A surface built largely from charged and polar side chains is awkward to bind, because each group that an antibody buries gives up water and needs something in return. This site on NADPH-dependent 7-cyano-7-deazaguanine reductase mixes such groups with a few nonpolar ones, across a helix, strands and loops. The binder is an antibody Fv, examined through a ranked series of mutants. Nothing is measured in a lab: the structures are computed, and each outcome is a model's judgement of the interface.

Target sequence: MSSQPNKNLKVFDNPNIERNFIIQINMPEFTCLCPKTGQPDFATLYLEYIADKVCIELKSLKMYIWSYRSKGEFHEAVTNKILDDLIQISNPRFMRLKAIFNVRGGIYTTIIAEYQQKNWTFKTKIDLQYQG

Starting design: VH: QVQLVQSGAEVKKPGASVKVSCKASGYTFTNFALHWVRQAPGQGLEWIGYIKPEDGETYYNQKFKNRVTMTRDTSTSTAYMELSRLRSEDTAVYYCARVTSPNSKGSGDLDIWGQGTTLTVSS VL: DIQMTQSPSSLSASVGDRVTITCKASQSLRYNPRNYLNWYQQKPGKAPKLLIYAAQILKSGVPSRFSGSGSGTDFTLTISPVQAEDFATYYCQQDYSDPVTFGAGTKLELK

A model of the two together, with the target as the first chain:
Amino acid sequence: MSSQPNKNLKVFDNPNIERNFIIQINMPEFTCLCPKTGQPDFATLYLEYIADKVCIELKSLKMYIWSYRSKGEFHEAVTNKILDDLIQISNPRFMRLKAIFNVRGGIYTTIIAEYQQKNWTFKTKIDLQYQG
Amino acid sequence: QVQLVQSGAEVKKPGASVKVSCKASGYTFTNFALHWVRQAPGQGLEWIGYIKPEDGETYYNQKFKNRVTMTRDTSTSTAYMELSRLRSEDTAVYYCARVTSPNSKGSGDLDIWGQGTTLTVSS
Amino acid sequence: DIQMTQSPSSLSASVGDRVTITCKASQSLRYNPRNYLNWYQQKPGKAPKLLIYAAQILKSGVPSRFSGSGSGTDFTLTISPVQAEDFATYYCQQDYSDPVTFGAGTKLELK
């Protein structure tokens, strides 16, 4: 049955709404299951975003990410699902999620998914490249 | 703390003009577009247009394009809407409202509203 | 221009009821995954108050009995359970493209 990600993702008001500042979050212990074999997949997640009205509360994000330990997901699907869930609760100005999956069967997978608000343009020159 | 305070009620005759002010405080005036929305008695919300205070760029609802002028004074953090050639159907409450997010193209959700300015147009 | 159609135009409910108000756009408001649809509450004599933005995100300080859902062209505002203070008119508004447009409003009357 559809396993919904933790609906208890929480946000708090952005204390500095007038400034485009970058929030970088490194989550090195991401785990999900291979949908074909049931074996664990491991990744490091790098989340980088510029908040709009709200910032993502870190304890709830940790619990949300941890909930994937029991879920069978393709690497591409889980990366985009996490990004979409975070956009839907926070509507950031910009968000990027980079997932670096450990080697499996001789293949490395790195998935980078990005989002930017439709009409938002950067007023300052901000380097949004992030490597933990 | 963040607020928009509008000028007081106006009574005008048909054919006159009105200029409504909207003074902003508690935030950086030039960072957020200001919208004007009106509401006739017993009616819904009608969008008039917006102004970007940084450069004065405007976008008007075509219904009002030939009769409305939006301006601002960045030194006083005040936006203005002038409506000319008034008719009785221009009787309404006129609101200014700020978009929530800075650095946008002008469109957005409207989080902060002024208290409204009542305009009555009667002969 | 994007037309916004709200239904019903009015409805009555008792305290404790579940109420659903719909809003349909003449074209999609989706810029995947975000929907550019907002909900406002307006009480007589007052300015509108933002309740929900991006179709589903509750504005800070708005009670959790309010929720928004839908995507693309079809959106709903749900109030469950309705409280006496929820008597008001509700408007949807799109911010997908200029010109900004509002629905005609839905008046919620308590029985």

Numbering is sequential along each chain and follows no antibody scheme. At the start, the heavy-chain loops meet target E18, D52, K53 and R93, among other residues. Light-chain CDR-L1 lies against the target helix at D84 and I87 and extends to target Y115 and K118. Each mutant is made from the running best and compared with it.

The first mutant, heavy-chain S107R, is predicted to bind about as well as the start. The serine, in CDR-H3, has no stable contact with the target. Arginine hydrogen-bonds to target N119 but brings its positive charge near target K118, and neighbouring CDR-H3 residues pick up contacts with target N119 and T121. Repulsion may offset these gains. The start remains the running best.

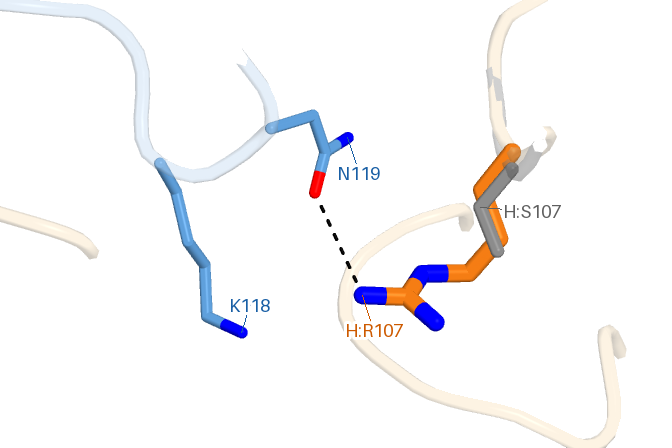
Heavy-chain S107R beside target K118 and N119, with the old side chain gray, the new one orange and target residues blue. Only one of the repeated predictions is pictured each time, with dashes for its possible hydrogen bonds; the discussion ignores those that don't recur across predictions.

Heavy-chain S101T is rated as slightly raising predicted affinity, and becomes the running best. Threonine keeps this CDR-H3 serine's hydrogen bond to target D52 and also rests against target D52 and R93. Its extra methyl group probably adds packing while leaving the hydroxyl free to do the same job.

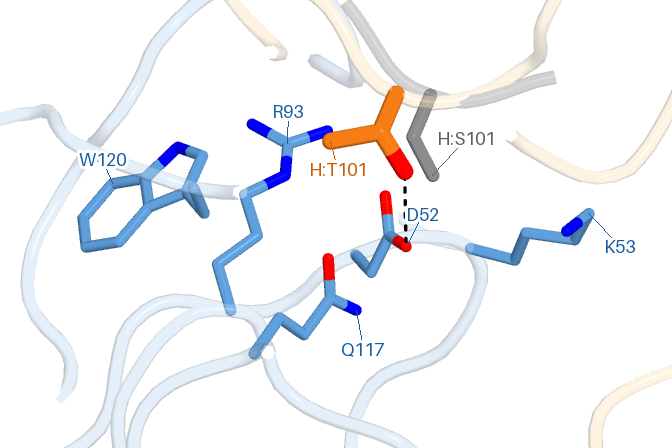
Heavy-chain S101T among target D52, K53, R93, Q117 and W120.

The modeled complex suggests that light-chain I57L and K59Q together tighten binding slightly, and both are carried forward. In CDR-L2, the isoleucine touches target I89, S90 and N91, whereas leucine touches I89 and N91. The lysine has no lasting partner, but glutamine hydrogen-bonds to target K53. A neutral amide plausibly suits that positive neighbour better, although neither mutation is tested alone.

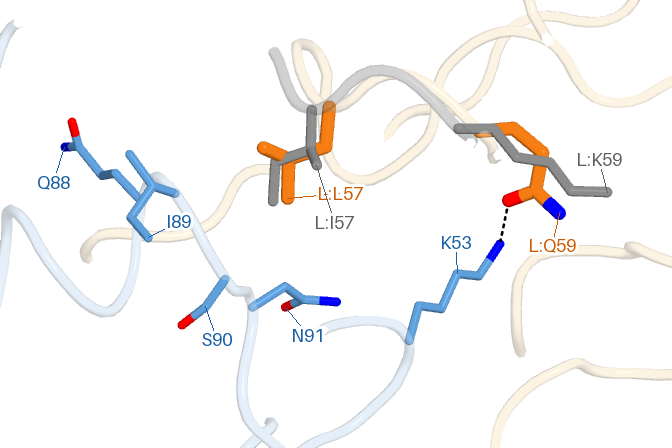
Light-chain I57L and K59Q with target K53, I89, S90 and N91.

Heavy-chain S107R, tried on this newer background, gives slightly stronger predicted binding and joins the running best. Serine only grazes target N119. Arginine hydrogen-bonds to it and lies against it, still close to the like charge of target K118, while heavy-chain K105 gains a hydrogen bond to the K118 backbone. The same mutation was neutral earlier, so its small benefit seems to depend on context.

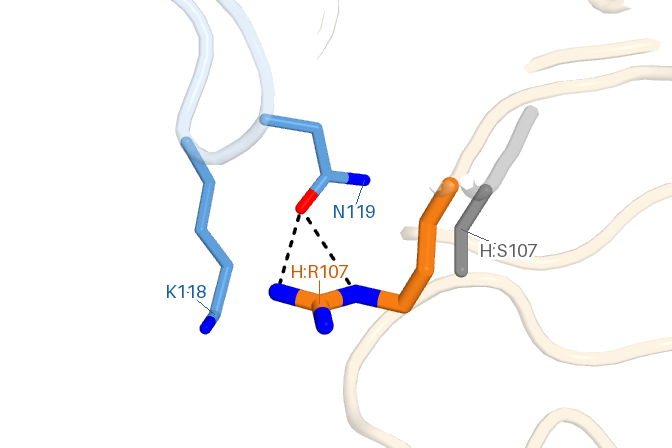
Heavy-chain S107R next to target K118 and N119.

Light-chain N32R is classed as slightly affinity-enhancing in the prediction, and is kept. The CDR-L1 asparagine hardly reaches target D84 and Y115, while arginine forms a salt bridge with D84. A longer, positive side chain appears well matched to this acid on the target helix.

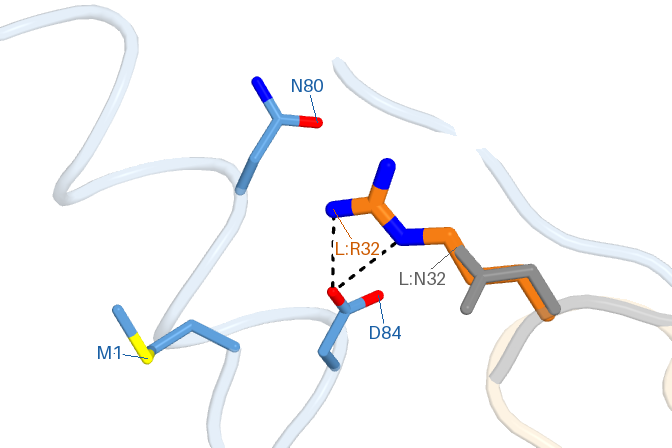
Light-chain N32R with target M1, N80 and D84.

Modeling indicates that light-chain R32Y leaves binding about the same, so arginine stays. Tyrosine replaces the salt bridge to target D84 with a hydrogen bond. Other contacts shift too: light-chain P33 gains a backbone hydrogen bond to target Q88, and heavy-chain E54 loses its salt bridge to target K123. Reaching D84 with a polar group may matter more than the charge itself.

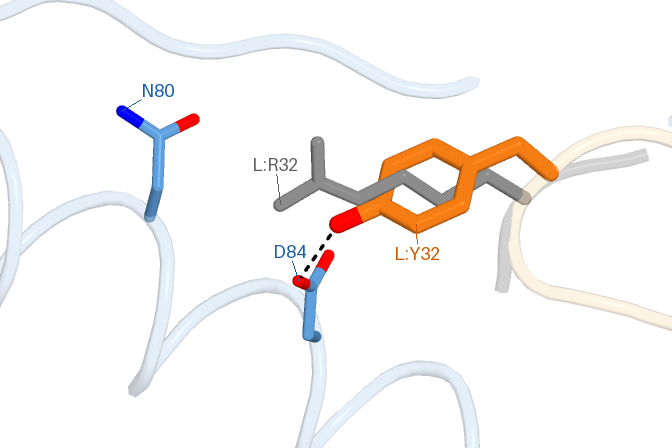
Light-chain R32Y near target N80 and D84.

Against the running best, light-chain Y96Q is predicted to be equivalent and is not adopted. Both residues, in CDR-L3, lie against target K118 and hydrogen-bond to it through their backbone. Glutamine adds another hydrogen bond to that lysine, perhaps worth little because it replaces bonds to water.

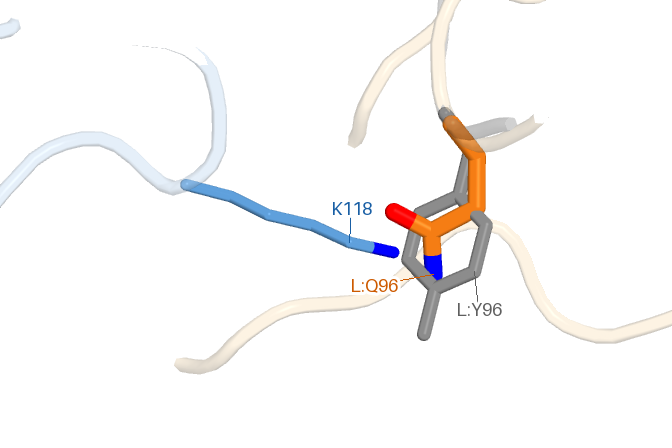
Light-chain Y96Q beside target K118.

Heavy-chain T100V is computed to preserve affinity, and threonine is retained. These similarly shaped side chains both rest on target K53 from CDR-H3, and elsewhere light-chain P33 gains a backbone hydrogen bond to target Q88. Because valine swaps a hydroxyl for a methyl group, the comparison suggests that the hydroxyl is dispensable here.

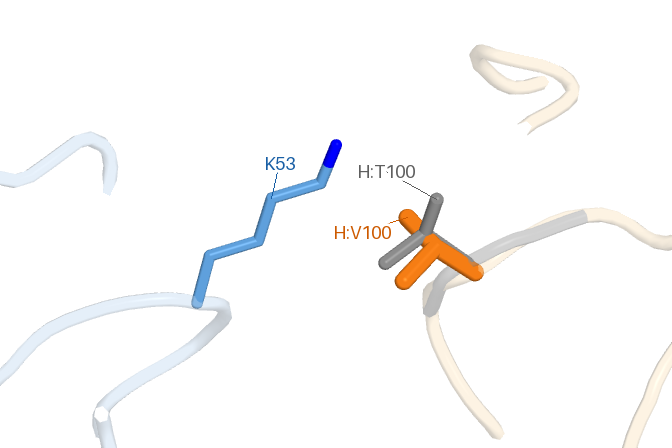
Heavy-chain T100V beside target K53.

The model suggests that heavy-chain P102L combined with light-chain R32N loosens binding, so neither is kept. In CDR-H3, leucine retains proline's contacts with target E18 and R93 and its backbone hydrogen bond to target W120, and also touches target R19. Heavy-chain T101, however, slips off target R93, and the light-chain asparagine gives up the salt bridge to target D84. Undoing that earlier gain probably contributes, but the leucine's own effect cannot be separated.

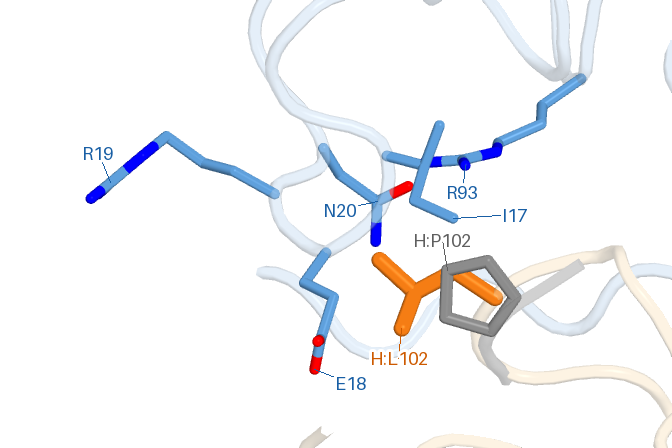
Heavy-chain P102L among target I17, E18, R19, N20 and R93.

Light-chain R34I is predicted to bind more strongly than the running best and takes its place. The CDR-L1 arginine touches and hydrogen-bonds to target N91. Isoleucine loses that bond but nestles against both N91 and target I87, and light-chain Y31 gains a hydrogen bond to the backbone of target Q116. A compact hydrocarbon side chain likely suits this nonpolar spot on the helix better than a long, charged one.

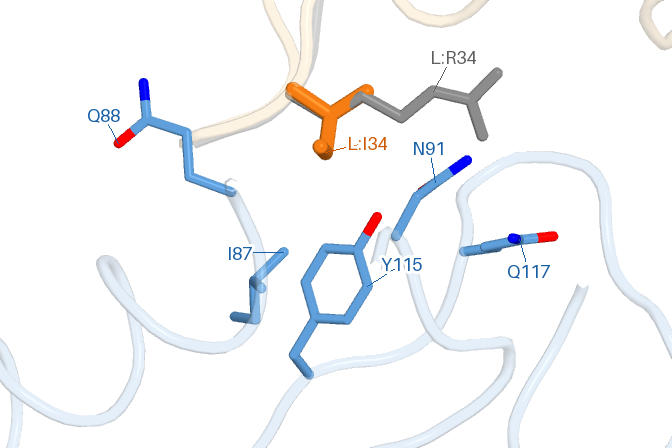
Light-chain R34I with target I87, Q88, N91, Y115 and Q117.

Light-chain S60E comes out as affinity-preserving in the model and is set aside. The CDR-L2 serine hydrogen-bonds to target D13, whereas glutamate lies against it, bringing two negative charges together. That exchange looks unfavorable, and the contacts do not explain why it is tolerated.

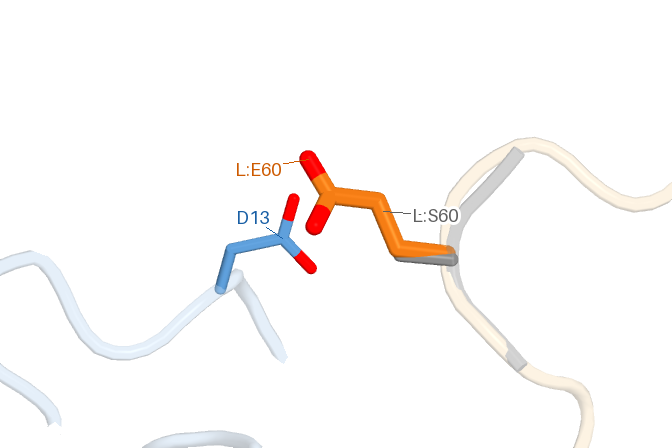
Light-chain S60E beside target D13.

In the modeled complex, heavy-chain T100H makes little difference to binding, leaving the running best as it is. Histidine keeps threonine's contact with target K53, reaches target I17 and hydrogen-bonds to target D52. Meanwhile heavy-chain P102 loses touch with target E18, so the larger ring may simply trade one interaction for another.

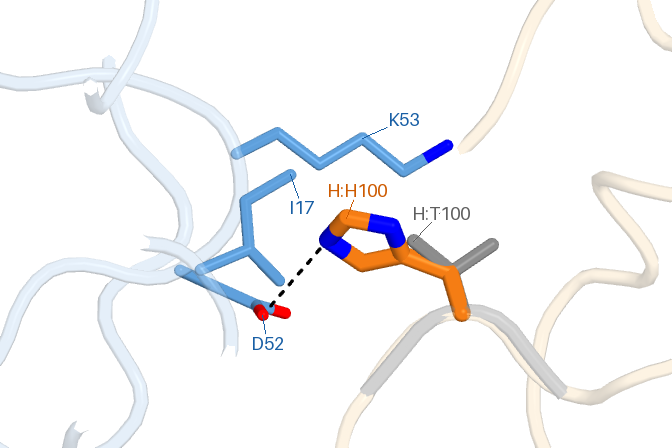
Heavy-chain T100H with target I17, D52 and K53.

Light-chain P33F gives weaker predicted binding than the running best and is dropped. Proline in CDR-L1 sits against target D84, I87 and Y115, but phenylalanine meets D84 and Q88. Although some contacts form elsewhere, light-chain Y31 leaves target Y115 and heavy-chain T28 loses its hydrogen bonds to target E18. Proline's small, rigid ring may hold a loop shape that the bulky aromatic cannot.

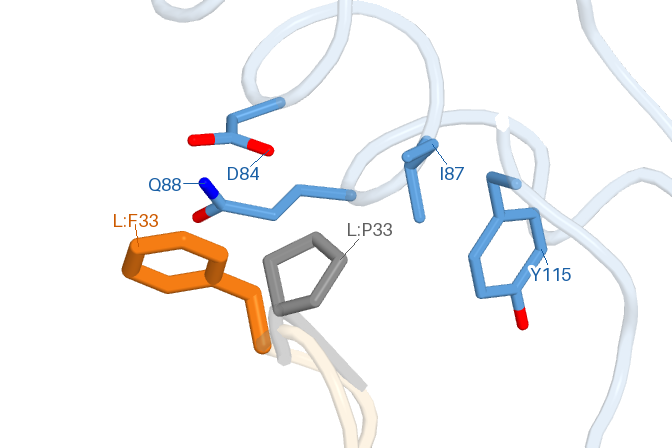
Light-chain P33F among target D84, I87, Q88 and Y115.

The mutant pairing heavy-chain P102E with light-chain Y96D is computed to lower affinity and is not carried forward. Glutamate keeps proline's contacts with target E18 and W120, hydrogen-bonds to target N20 and replaces packing on target R93 with a salt bridge. Aspartate likewise exchanges tyrosine's packing on target K118 for a salt bridge, keeping the backbone bond. Heavy-chain T101 again loses target R93. The new ion pairs may not repay the lost packing and the cost of shedding water, though neither mutation can be blamed individually.

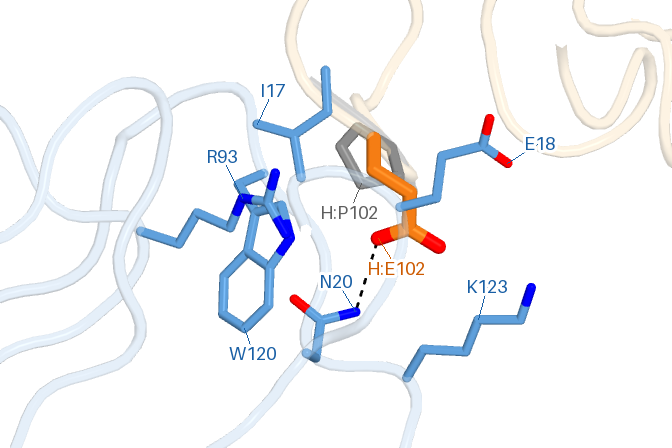
Heavy-chain P102E with target E18, N20, R93 and W120.

The prediction for light-chain Q56R is that binding stays much the same, and glutamine remains. Either side chain hydrogen-bonds from CDR-L2 to the backbone of target Q88, and the mutant adds a distant bond between heavy-chain N31 and target E18. A backbone carbonyl can accept a neutral or a charged donor, which probably explains the tolerance.

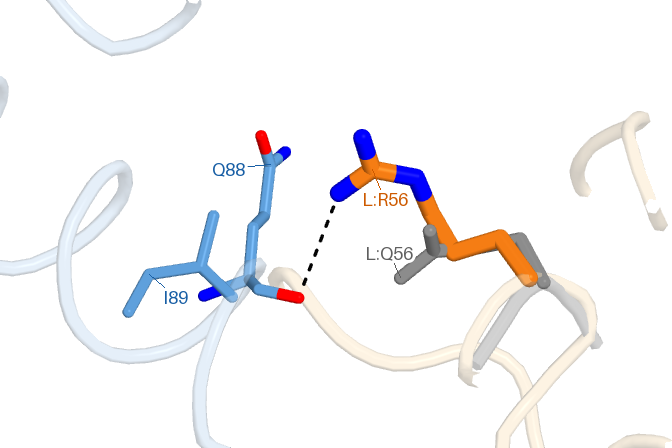
Light-chain Q56R near target Q88 and I89.

Heavy-chain D109E matches the running best in predicted strength and is not taken up. Both acids form a salt bridge from CDR-H3 to target K53. The longer glutamate also leans on that lysine, and heavy-chain T100 gains a hydrogen bond to it. However, the carboxylate now approaches target D52, whose like charge may cancel the benefit.

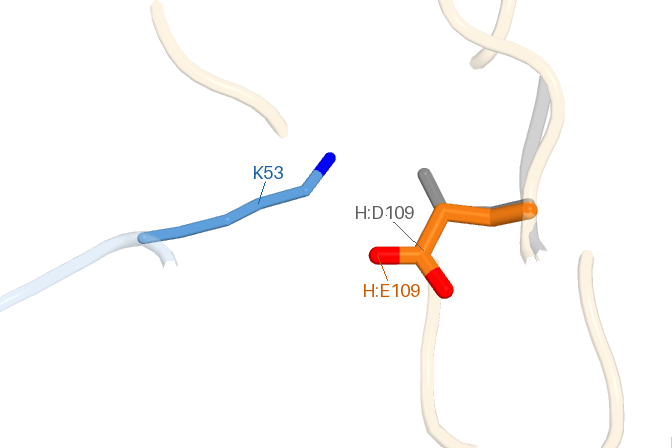
Heavy-chain D109E beside target K53.

Heavy-chain N103E is expected to preserve affinity, so the running best stands. Asparagine and glutamate each hydrogen-bond to target N20 and pair backbone to backbone with target T121. Neither of these CDR-H3 interactions appears to depend on the amide.

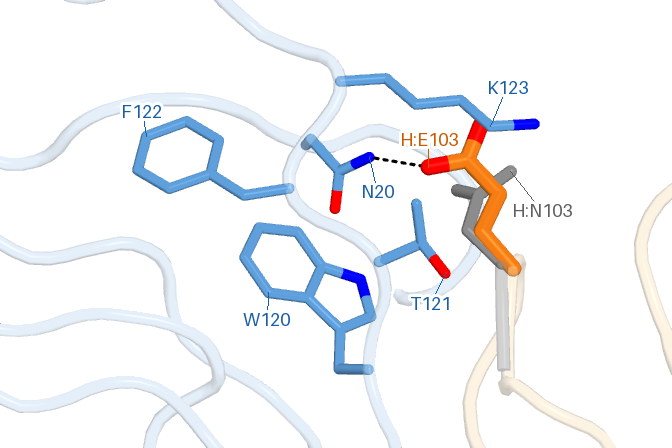
Heavy-chain N103E with target N20, W120, T121, F122 and K123.

The modeled complex suggests that light-chain I34F loosens binding greatly, and isoleucine stays. Phenylalanine keeps the contacts with target I87 and N91 and spreads onto target Q88 and Y115. Its neighbours lose out: light-chain Y31 parts from target Y115 and the Q116 backbone, and light-chain R32 loses its salt bridge to target D84. The ring probably crowds CDR-L1 out of position, so a residue can touch more of the target while its loop fits less well.

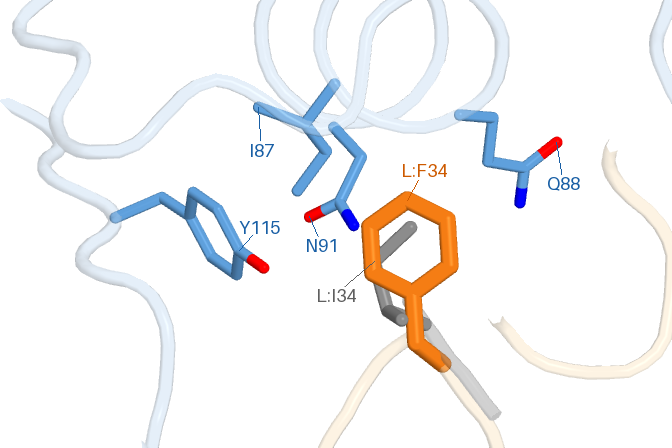
Light-chain I34F among target I87, Q88, N91 and Y115.

The best design overall carries heavy-chain S101T and S107R with light-chain N32R, R34I, I57L and K59Q. It ranks far above the start in predicted binding, and its interface is modeled with confidence.

Final design: VH: QVQLVQSGAEVKKPGASVKVSCKASGYTFTNFALHWVRQAPGQGLEWIGYIKPEDGETYYNQKFKNRVTMTRDTSTSTAYMELSRLRSEDTAVYYCARVTTPNSKGRGDLDIWGQGTTLTVSS VL: DIQMTQSPSSLSASVGDRVTITCKASQSLRYRPINYLNWYQQKPGKAPKLLIYAAQLLQSGVPSRFSGSGSGTDFTLTISPVQAEDFATYYCQQDYSDPVTFGAGTKLELK

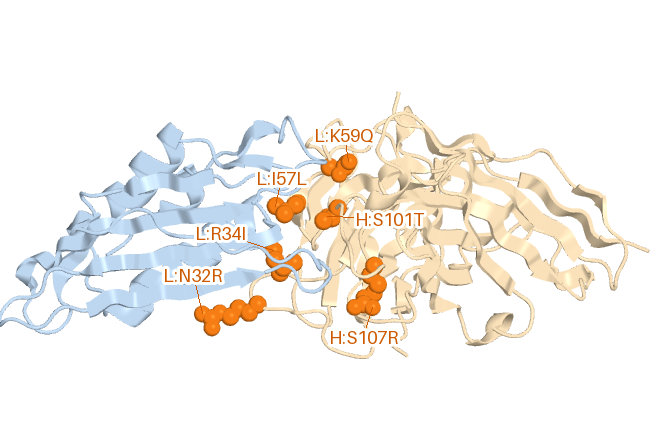
The whole final complex, with the target pale blue, the binder pale orange and the side chains that differ from the start as orange spheres.

Against this target, the predictions favor a closely fitted light-chain CDR-L1. That means a long polar side chain at position 32 to reach target D84, proline at 33, and a compact aliphatic residue at 34 against target I87, leaving light-chain Y31 on target Y115 and Q116. In light-chain CDR-L2, they favor a hydrogen-bond donor at 56 and, as a pair, leucine at 57 and glutamine at 59.

In heavy-chain CDR-H3, the favored arrangement has threonine at 101 against target D52 and R93, an acid at 109 for target K53, and backbone hydrogen bonds along target N119 to T121. Arginine at 107 adds a little in the later background. Heavy-chain 100 and 103 and light-chain 60 and 96 accept the single mutations tried without improving.

The predictions argue against phenylalanine at light-chain 33 and especially 34. They also counsel caution in replacing heavy-chain P102 or trading packing for salt bridges, although that evidence comes only from double mutants. An added contact seems most useful here when it leaves the neighbouring contacts in place.